Q: The target is the essential protein Yae1, N terminal, from Methanobrevibacter: MHKGDFIQEYIEEKEEIAMQKGKEEGKKEGREEGIKEGEMKGMKKGEKRGIEKGKEEGRKEGEIKGKIDLIKKQLNNEIISVNIAIKELITMNCETKTISQITGLSEKEIQTITN

The starting antibody Fv, numbered sequentially along each chain, is: VH: DVQLQESGPSLVKPSQTLSLTCSVTGDVSKVYSWSWIRKFPGNRLEYMGFVNDEGISGYNPSLKSRISITRDTSKNQYYLDLNSVTTEDTATYYCANSRLEYWGQGTLVTVSA VL: DIVLTQSPATLSVTPGNSVSLSCRASQSVDTELHWYQQKSHESPRLLIKYALLRASGIPSRFSGSGSGTDFTLSINSVETEDFGMYFCQQGYQPPYTFGGGTKLEIK

In silico complex, binder last:
């Protein structure tokens, strides 16, 4: 097994772990929301919905941060190109300033190569 | 600014291991991978591989199990080992940063009996 | 491996005239195509990065264009210090590869 094979296996393992973690958290959140809603319908509590909404927003923010960190690592390990990294970050609605920090290109340079 | 300097033998016999060192000075505070490139007689350039800040290496499949690129972060040094060389490995060897922006001066290695 | 084909192999030009050097990739490399100059007994010097962007310190007479598979390096009003070898390089997919080069020489 070449060292290049280890790099590919490492990256694939990291990507699989991140994907499974997000999938598992999504399943858990959906189940918990359904159970809470069903149990509390007759009580009229302040807001189980407010608690569940805050929890869902925190989960989404964690997923976005995790994807950005993965992209940074893949870029630094030469797994993906700068163009791929930029496309992924744009798809995630990252600000150009953030893309600039991750890629090391100026905002003008990013604009030029993405036209 | 980053400066790179290759060092090692200029003559290696067939079947031996070619070993080169890249010494790096200047501001290396940014995250970098470091690469080796060689230029054959006749102006053909070949990307050989890299090693990154985590010690992960990646190699050109054309060199398969003959190549090893390693690092010593305490010395800012990066190493190329190419095993079982033949005369076809005669080339000028360069080290560079991963984006190939900074290059060493190059060192000619001749493989000859 | 992505093959980069440069043409012409040799380009003779009188100083003051303009030239264009071609690099064609065997598959799309988006804009991850870079251009290098190498003069005799010197290391490669990065001229154009990401197809379009001049590297630091490169004169404005050098410019790059293209994306995907067809790329051009243009030198407006060639100067005597511009003679030498020019290489394109793709950074899109490992293993990274170089073109065979274009030699720019005095006519």
């Amino acid at each position: 097994m070449h060292k290049g094979d280890f790099i590919q296996e490492y990256i694939e393992e990291k990507e699989e772990i991140a994907m499974q973690k997000g999938k598992e958290e999504g399943k858990k959140e959906g189940r918990e929301e359904g159970i809470k809603e069903g149990e509390m319908k007759g009580m009229k509590k302040g807001e189980k919905r407010g608690i569940e909404k805050g929890k869902e927003e925190g989960r989404k923010e964690g997923e976005i941060k995790g994807k950005i960190d993965l992209i940074k690592k893949q870029l630094n390990n030469e797994i993906i190109s700068v163009n791929i990294a930029i496309k992924e970050l744009i798809t995630m609605n990252c600000e150009t300033k953030t893309i600039s920090q991750i890629t090391g290109l100026s905002e003008k340079e990013i604009q030029t190569i993405t036209n | 600014d980053v400066q790179l300097q290759e060092s090692g033998p200029s003559l290696v016999k067939p079947s031996q291991t070619l070993s080169l060192t890249c010494s790096v000075t200047g501001d290396v505070s940014k995250v970098y991978s470091w690469s080796w490139i060689r230029k054959f007689p006749g102006n053909r350039l070949e990307y050989m591989g890299f090693v990154n800040d985590e010690g992960i290496s990646g190699y050109n499949p054309s060199l398969k199990s003959r190549i090893s690129i390693t690092r010593d972060t305490s010395k800012n040094q990066y190493y190329l080992d190419l095993n079982s060389v033949t005369t076809e490995d005669t080339a000028t060897y360069y080290c560079a940063n991963s984006r190939l922006e900074y290059w060493g001066q190059g060192t000619l290695v001749t493989v000859s009996a | 491996d992505i093959v980069l084909t440069q043409s012409p192999a040799t380009l003779s030009v009188t100083p003051g005239n303009s030239v264009s050097l071609s690099c064609r990739a065997s598959q799309s490399v988006d804009t991850e195509l870079h251009w290098y100059q190498q003069k005799s007994h010197e290391s490669p010097r990065l001229l154009i990065k990401y197809a379009l962007l001049r590297a630091s310190g490169i004169p404005s007479r050098f410019s790059g264009s293209g994306s995907g598979t067809d790329f051009t390096l243009s030198i407006n009003s060639v100067e005597t210090e511009d003679f030498g070898m020019y290489f394109c390089q793709q950074g899109y997919q490992p293993p990274y590869t170089f073109g065979g080069g274009t030699k720019l020489e005095i006519k």

A: All structures and binding outcomes here are computed predictions, not measurements.

Q: What does VH Arg99Tyr/VL Tyr50Ile/VL Leu53Ile do to affinity?

A: It reduces predicted affinity, so the starting design stays. Neither version has a reliable placement on the target, so contacts cannot explain the drop.

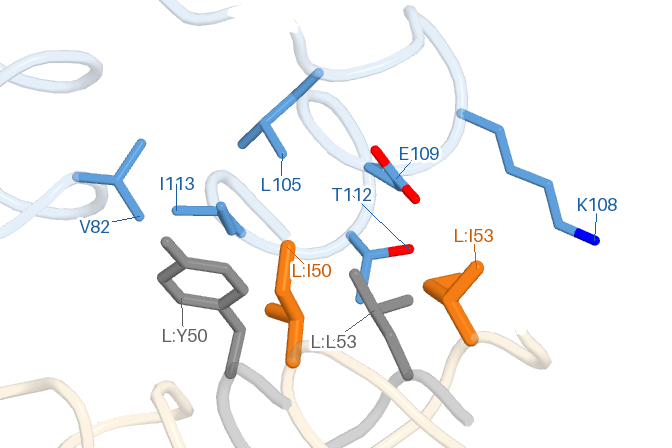
VL Tyr50Ile/VL Leu53Ile near target Val82, Leu105 and Ile113, with old side chains gray, new ones orange and target residues blue. Dashes in these pictures mark polar contacts in a single prediction; only those that persist from model to model count as bonds in the text.

Q: If we make VH Ser57Arg/VH Tyr59His/VL Leu53Tyr, do we lose affinity?

A: Yes, predicted affinity falls. These CDR-H2 and CDR-L2 changes leave the binding mode uncertain and are dropped.

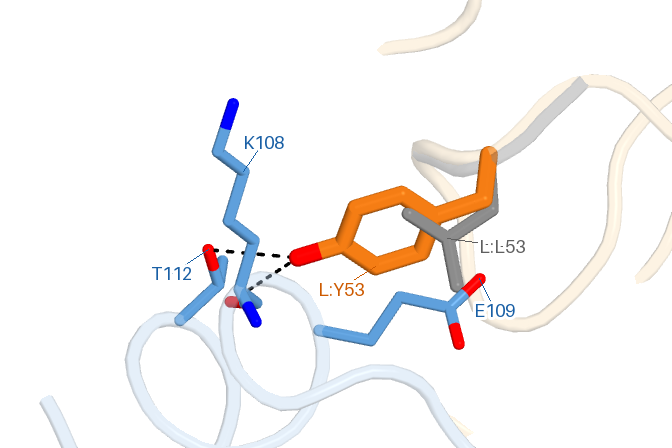
VL Leu53Tyr near target Lys108, Glu109 and Thr112.

Q: Weaker or stronger: the binder with VH Tyr59Arg/VL Asp30Asn/VL Glu32Ile?

A: Neither, by prediction. Adding a positive charge and removing two negative ones still gives no dependable pose, and the starting design remains the current lead.

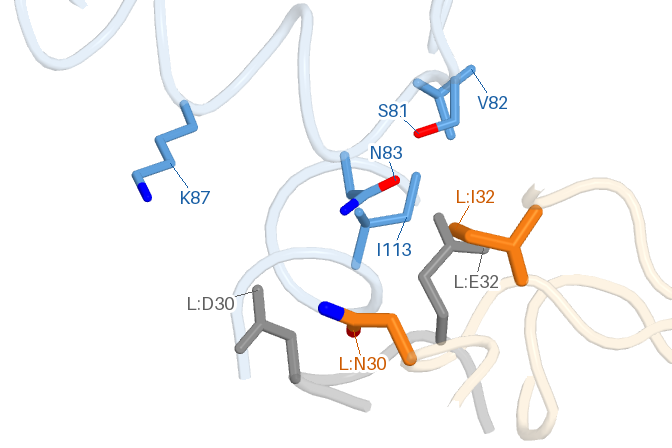
VL Asp30Asn/VL Glu32Ile near target Ser81, Asn83 and Lys87.

Q: How does VL Thr31Ile affect affinity?

A: It raises predicted affinity and becomes the current lead. The complex now has a credible pose, with this CDR-L1 isoleucine against target Asn83 and Ile113. Replacing a hydroxyl with more hydrocarbon probably suits the nonpolar Ile113.

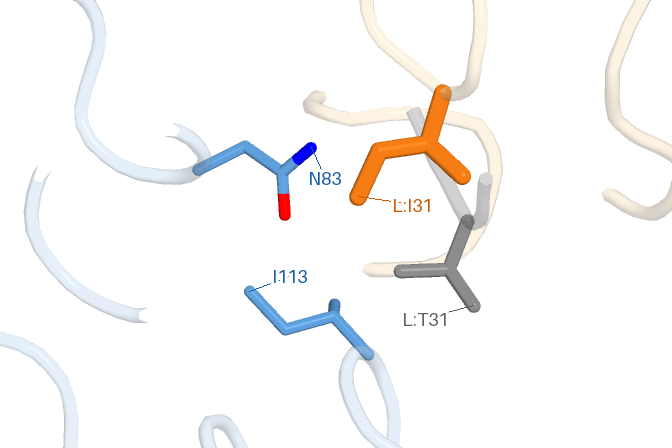
VL Thr31Ile with target Asn83 and Ile113.

Q: Does VL Asp30Glu cost affinity?

A: No, predicted affinity holds. Both acids hydrogen-bond to target Asn83 and form a salt bridge with Lys87, so the extra length apparently adds nothing. Aspartate stays.

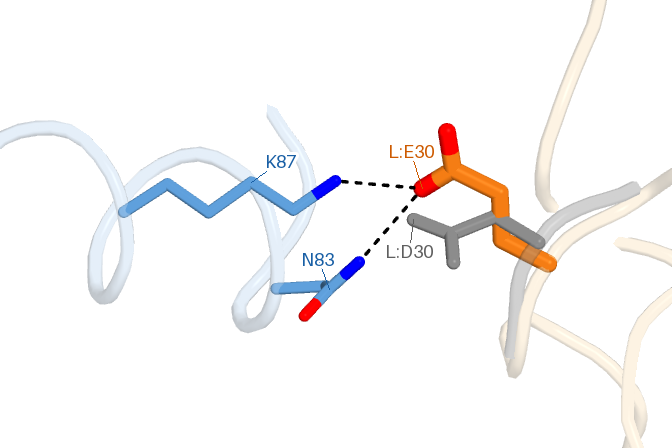
VL Asp30Glu with target Asn83 and Lys87.

Q: Is binding weaker or stronger with VH Asp53Asn/VH Ser98Thr/VL Pro94Leu?

A: Stronger, as modelled, and all three carry forward. The pose shifts, and VL Leu94 in CDR-L3 rests on target Lys3 where proline met Ile11. VH Thr98 lies against target Glu78 as serine did, while VH position 53 has no lasting contact either way. No single substitution can take the credit.

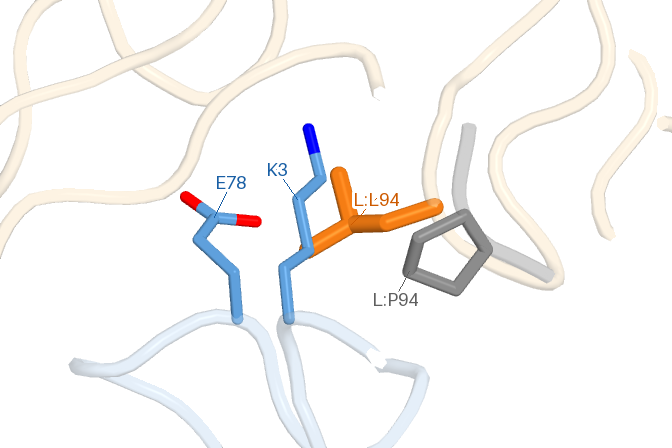
VL Pro94Leu with target Lys3 and Glu78.

Q: What does VL Ile31Val do?

A: It reduces predicted affinity. Valine keeps target Asn83 but loses Ile113. Since threonine, of similar size, also fares worse than isoleucine, reach seems to matter as well as nonpolar character. Isoleucine stays.

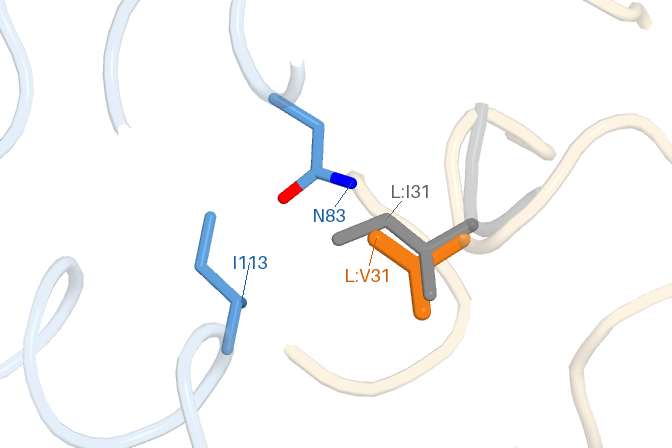
VL Ile31Val with target Asn83 and Ile113.

Q: If we make VH Tyr32Ser/VH Phe50Leu, does affinity fall?

A: No, it is predicted to stay about level. VH Ser32 only grazes target Asn76, where tyrosine packed, and VH Leu50 loses phenylalanine's contact with Glu78. The contacts do not explain why this costs so little. The current lead is unchanged.

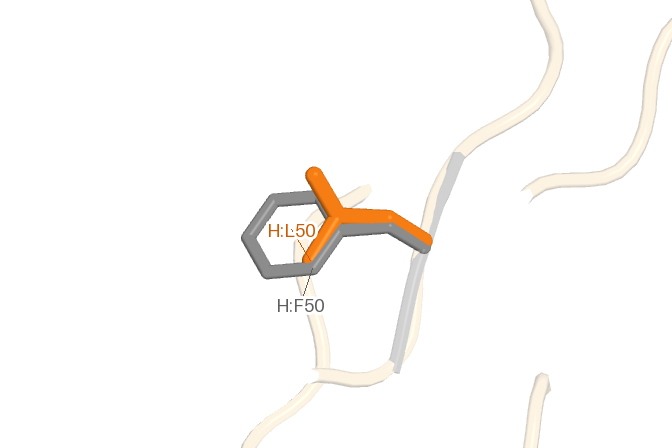
VH Phe50Leu, with no target residue close enough to be drawn.

Q: Weaker or stronger with VL Leu52Ile/VL Gly91Ala/VL Tyr92Arg?

A: Stronger in the prediction, making this candidate the current lead. VL Ile52 settles on target Ile113, where leucine only brushed Thr112 and Ile113. In CDR-L3, two positions without steady contacts now reach the target: VL Ala91 grazes Ser81, and VL Arg92 packs against Ile84, presumably through its hydrocarbon stem.

The pose also shifts, adding a hydrogen bond from VH Ser33 to target Glu78, and packing of VH Pro61 on Ile7 and VL Glu32 on Asn83. The gain may be spread across these changes.

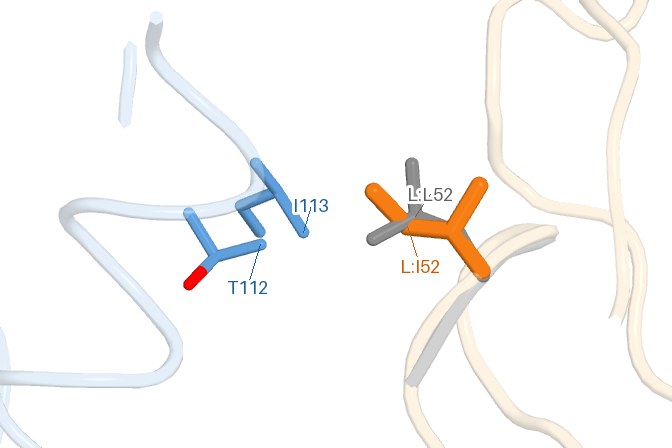
VL Leu52Ile with target Thr112 and Ile113.

Q: What happens to affinity with VH Ser33Phe/VH Asn52Gln/VH Asn53Arg?

A: Predicted affinity drops sharply, and no reliable pose remains. In the current lead, which stays, VH Ser33 hydrogen-bonds to target Glu78 and VH Asn52 to Asn77, while VH Asn53 has no steady partner. Three larger side chains may crowd this polar loop region.

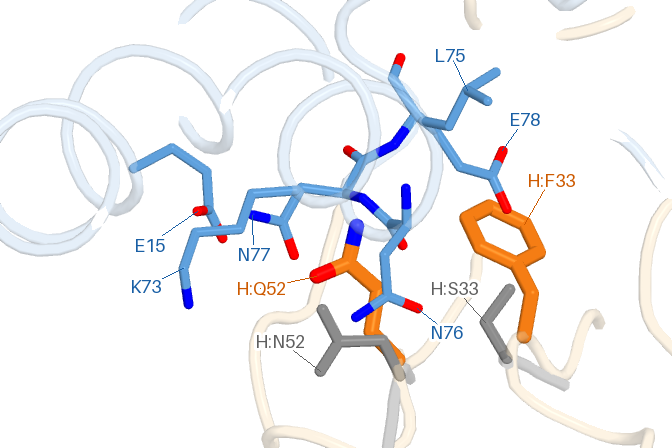
VH Ser33Phe/VH Asn52Gln near target Asn76, Asn77 and Glu78.

Q: Do we lose affinity with VH Ser33Ile/VL Tyr50Ser/VL Leu53Met?

A: Yes, heavily by prediction, and the pose becomes uncertain. Isoleucine cannot make the VH Ser33 hydrogen bond. In CDR-L2, serine removes the ring covering target Val82 and Leu105, and flexible methionine replaces a leucine lying on Glu109, Thr112 and Ile113. Any of these could contribute, and none is kept.

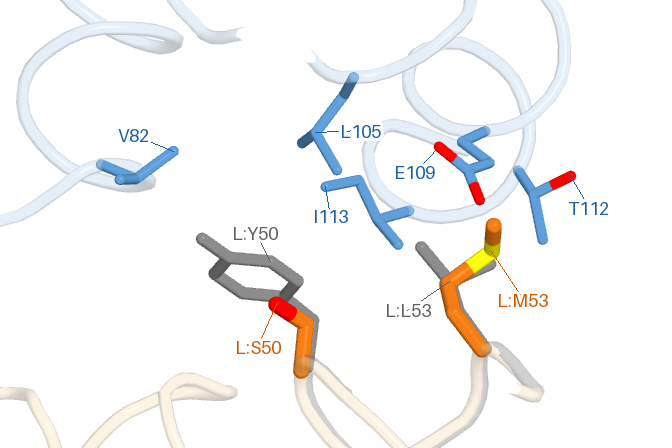
VL Tyr50Ser/VL Leu53Met near target Val82, Leu105, Glu109 and Ile113.

Q: Weaker or stronger: the binder with VH Arg99Asn?

A: Much weaker, as computed, with no trustworthy pose. This CDR-H3 arginine packs against target Val82, and asparagine probably lacks the reach, though the lost charge may also matter. Arginine stays.

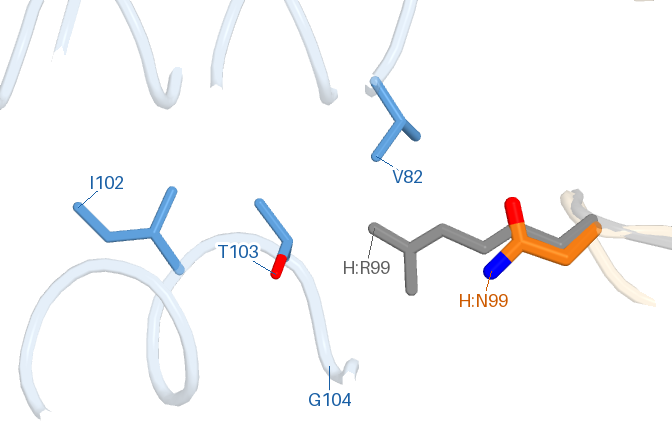
VH Arg99Asn near target Val82, Thr103 and Gly104.

Q: What does VH Phe50Met/VL Glu32Ser/VL Arg54Tyr do to affinity?

A: It lowers predicted affinity and is set aside. VH Phe50 packs on target Asn77 and Glu78, whereas methionine only skims Asn77. VL Glu32 hydrogen-bonds to target Ser81 and the backbone of Val82 and Asn83, whereas serine merely brushes Ser81 and Asn83. VL Tyr54 grazes target Glu109, where arginine had no steady contact.

As the pose shifts, VL Ile52 gains target Thr112 and VH Pro61 loses Ile7. The lost hydrogen bonds and ring packing are plausible causes.

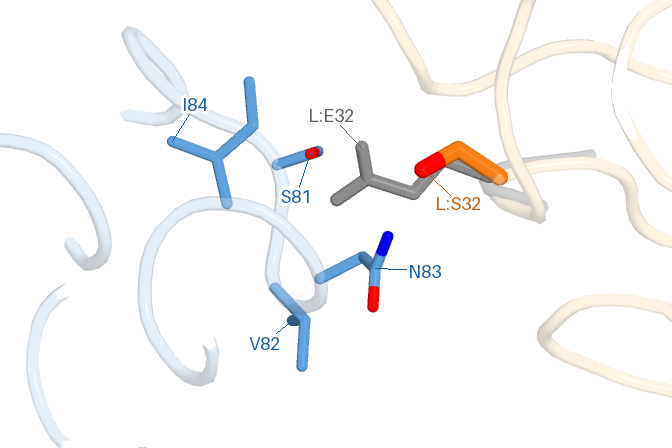
VL Glu32Ser with target Ser81, Val82 and Asn83.

Q: If we make VH Tyr32Thr/VH Ser33Leu/VH Gly58Thr, do we lose affinity?

A: Yes, modelled affinity falls, so the current lead stands. VH Leu33 trades a hydrogen bond to target Glu78 for packing, probably a poor exchange beside a carboxylate. VH position 32 still grazes target Asn76, and VH Thr58 loses glycine's faint contact with Tyr10. Elsewhere, VH Phe50 loses its packing on target Asn77, while VL Glu32 gains packing on Ser81 and VL Ile52 on Thr112.

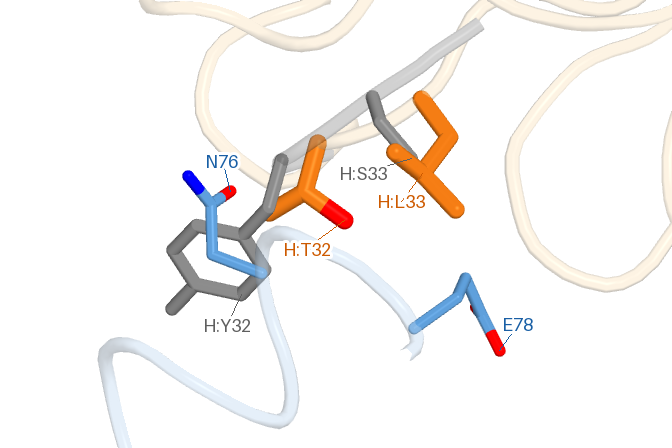
VH Tyr32Thr/VH Ser33Leu with target Asn76 and Glu78.

Q: Is the binder weaker or stronger with VH Asn53Phe/VH Ser57Arg/VL Tyr96Phe?

A: Far weaker in the prediction, without a dependable pose, so it is dropped. VL Tyr96 packs against target Glu78 and hydrogen-bonds to it, and phenylalanine lacks the hydroxyl for that bond. VH Asn53 has no steady contact and VH Ser57 only brushes target Tyr10, but added bulk there could also be responsible.

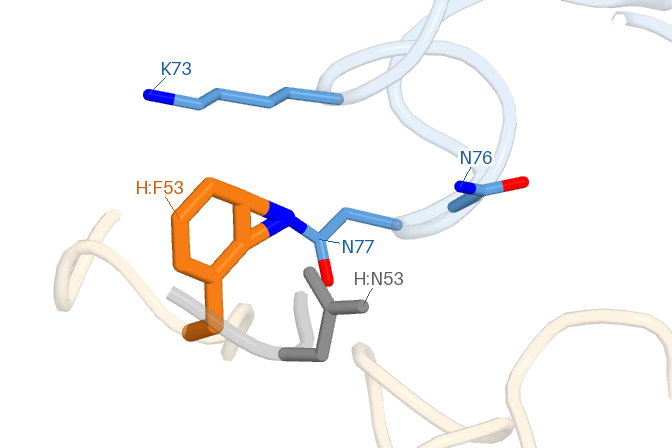
VH Asn53Phe near target Lys73, Asn76 and Asn77.

Q: How does VH Ile56Val/VL Glu32Asp affect affinity?

A: It raises predicted affinity, and both substitutions are kept. VH position 56 grazes target Asn77 either way. VL Asp32 retains the hydrogen bond to target Ser81 and the packing on Asn83, but gives up glutamate's backbone bonds. The pose shifts: VL Ile52 gains target Thr112, while VH Ser33 loses its bond to Glu78 and VH Pro61 leaves Ile7. These contacts do not readily explain the improvement.

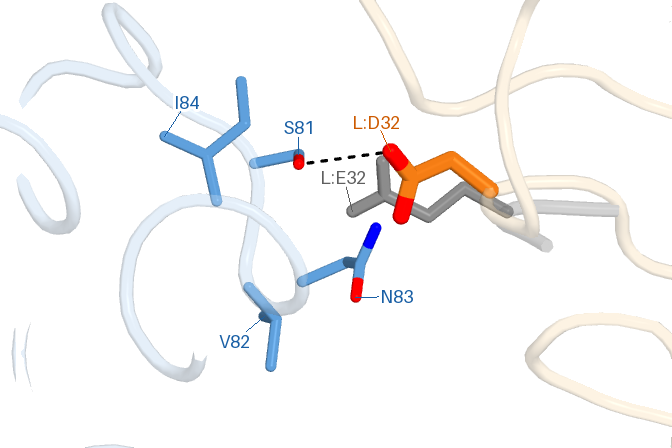
VL Glu32Asp with target Ser81, Val82 and Asn83.

Q: Which design is best overall?

A: That last candidate, which has a confidently modelled interface and is predicted to bind far better than the start: VH: DVQLQESGPSLVKPSQTLSLTCSVTGDVSKVYSWSWIRKFPGNRLEYMGFVNNEGVSGYNPSLKSRISITRDTSKNQYYLDLNSVTTEDTATYYCANTRLEYWGQGTLVTVSA VL: DIVLTQSPATLSVTPGNSVSLSCRASQSVDIDLHWYQQKSHESPRLLIKYAILRASGIPSRFSGSGSGTDFTLSINSVETEDFGMYFCQQARQLPYTFGGGTKLEIK

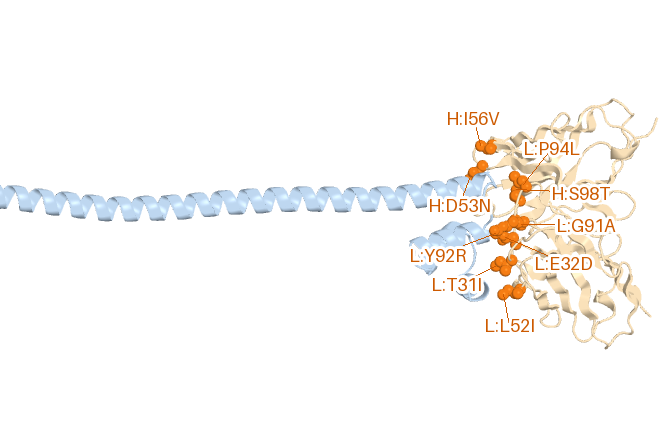
The whole final complex, with the target pale blue, the binder pale orange and side chains that differ from the start as orange spheres.

Q: What does this target want from a binder?

A: The predictions favor nonpolar side chains over its helical surface: VL Ile31, Ile52 and Leu53 around target Ile113, VL Tyr50 over Val82 and Leu105, and the long VL Arg92 against Ile84. Length matters at VL position 31, the best-isolated gain, and apparently at VH Arg99, which finally hydrogen-bonds to the backbone of target Thr103.

They favor complementary polar groups nearby. An acid at VL position 30 meets target Asn83 and Lys87, VL Asp32 bonds to Ser81, VH Glu54 pairs with Lys73, and framework VL Lys49 with Glu109. VH Asn52 bonds to target Asn77 and the Asn76 backbone. Target Glu78 takes a hydrogen bond from VL Tyr96, surrounded by VH Phe50, VH Thr98 and VL Leu94.

They disfavor shortening VL Ile31 or VH Arg99. Less certainly, since these changes come in groups, they disfavor bulky residues at VH positions 33, 53 and 57, serine at VL positions 32 and 50, and removing the VL Tyr96 hydroxyl.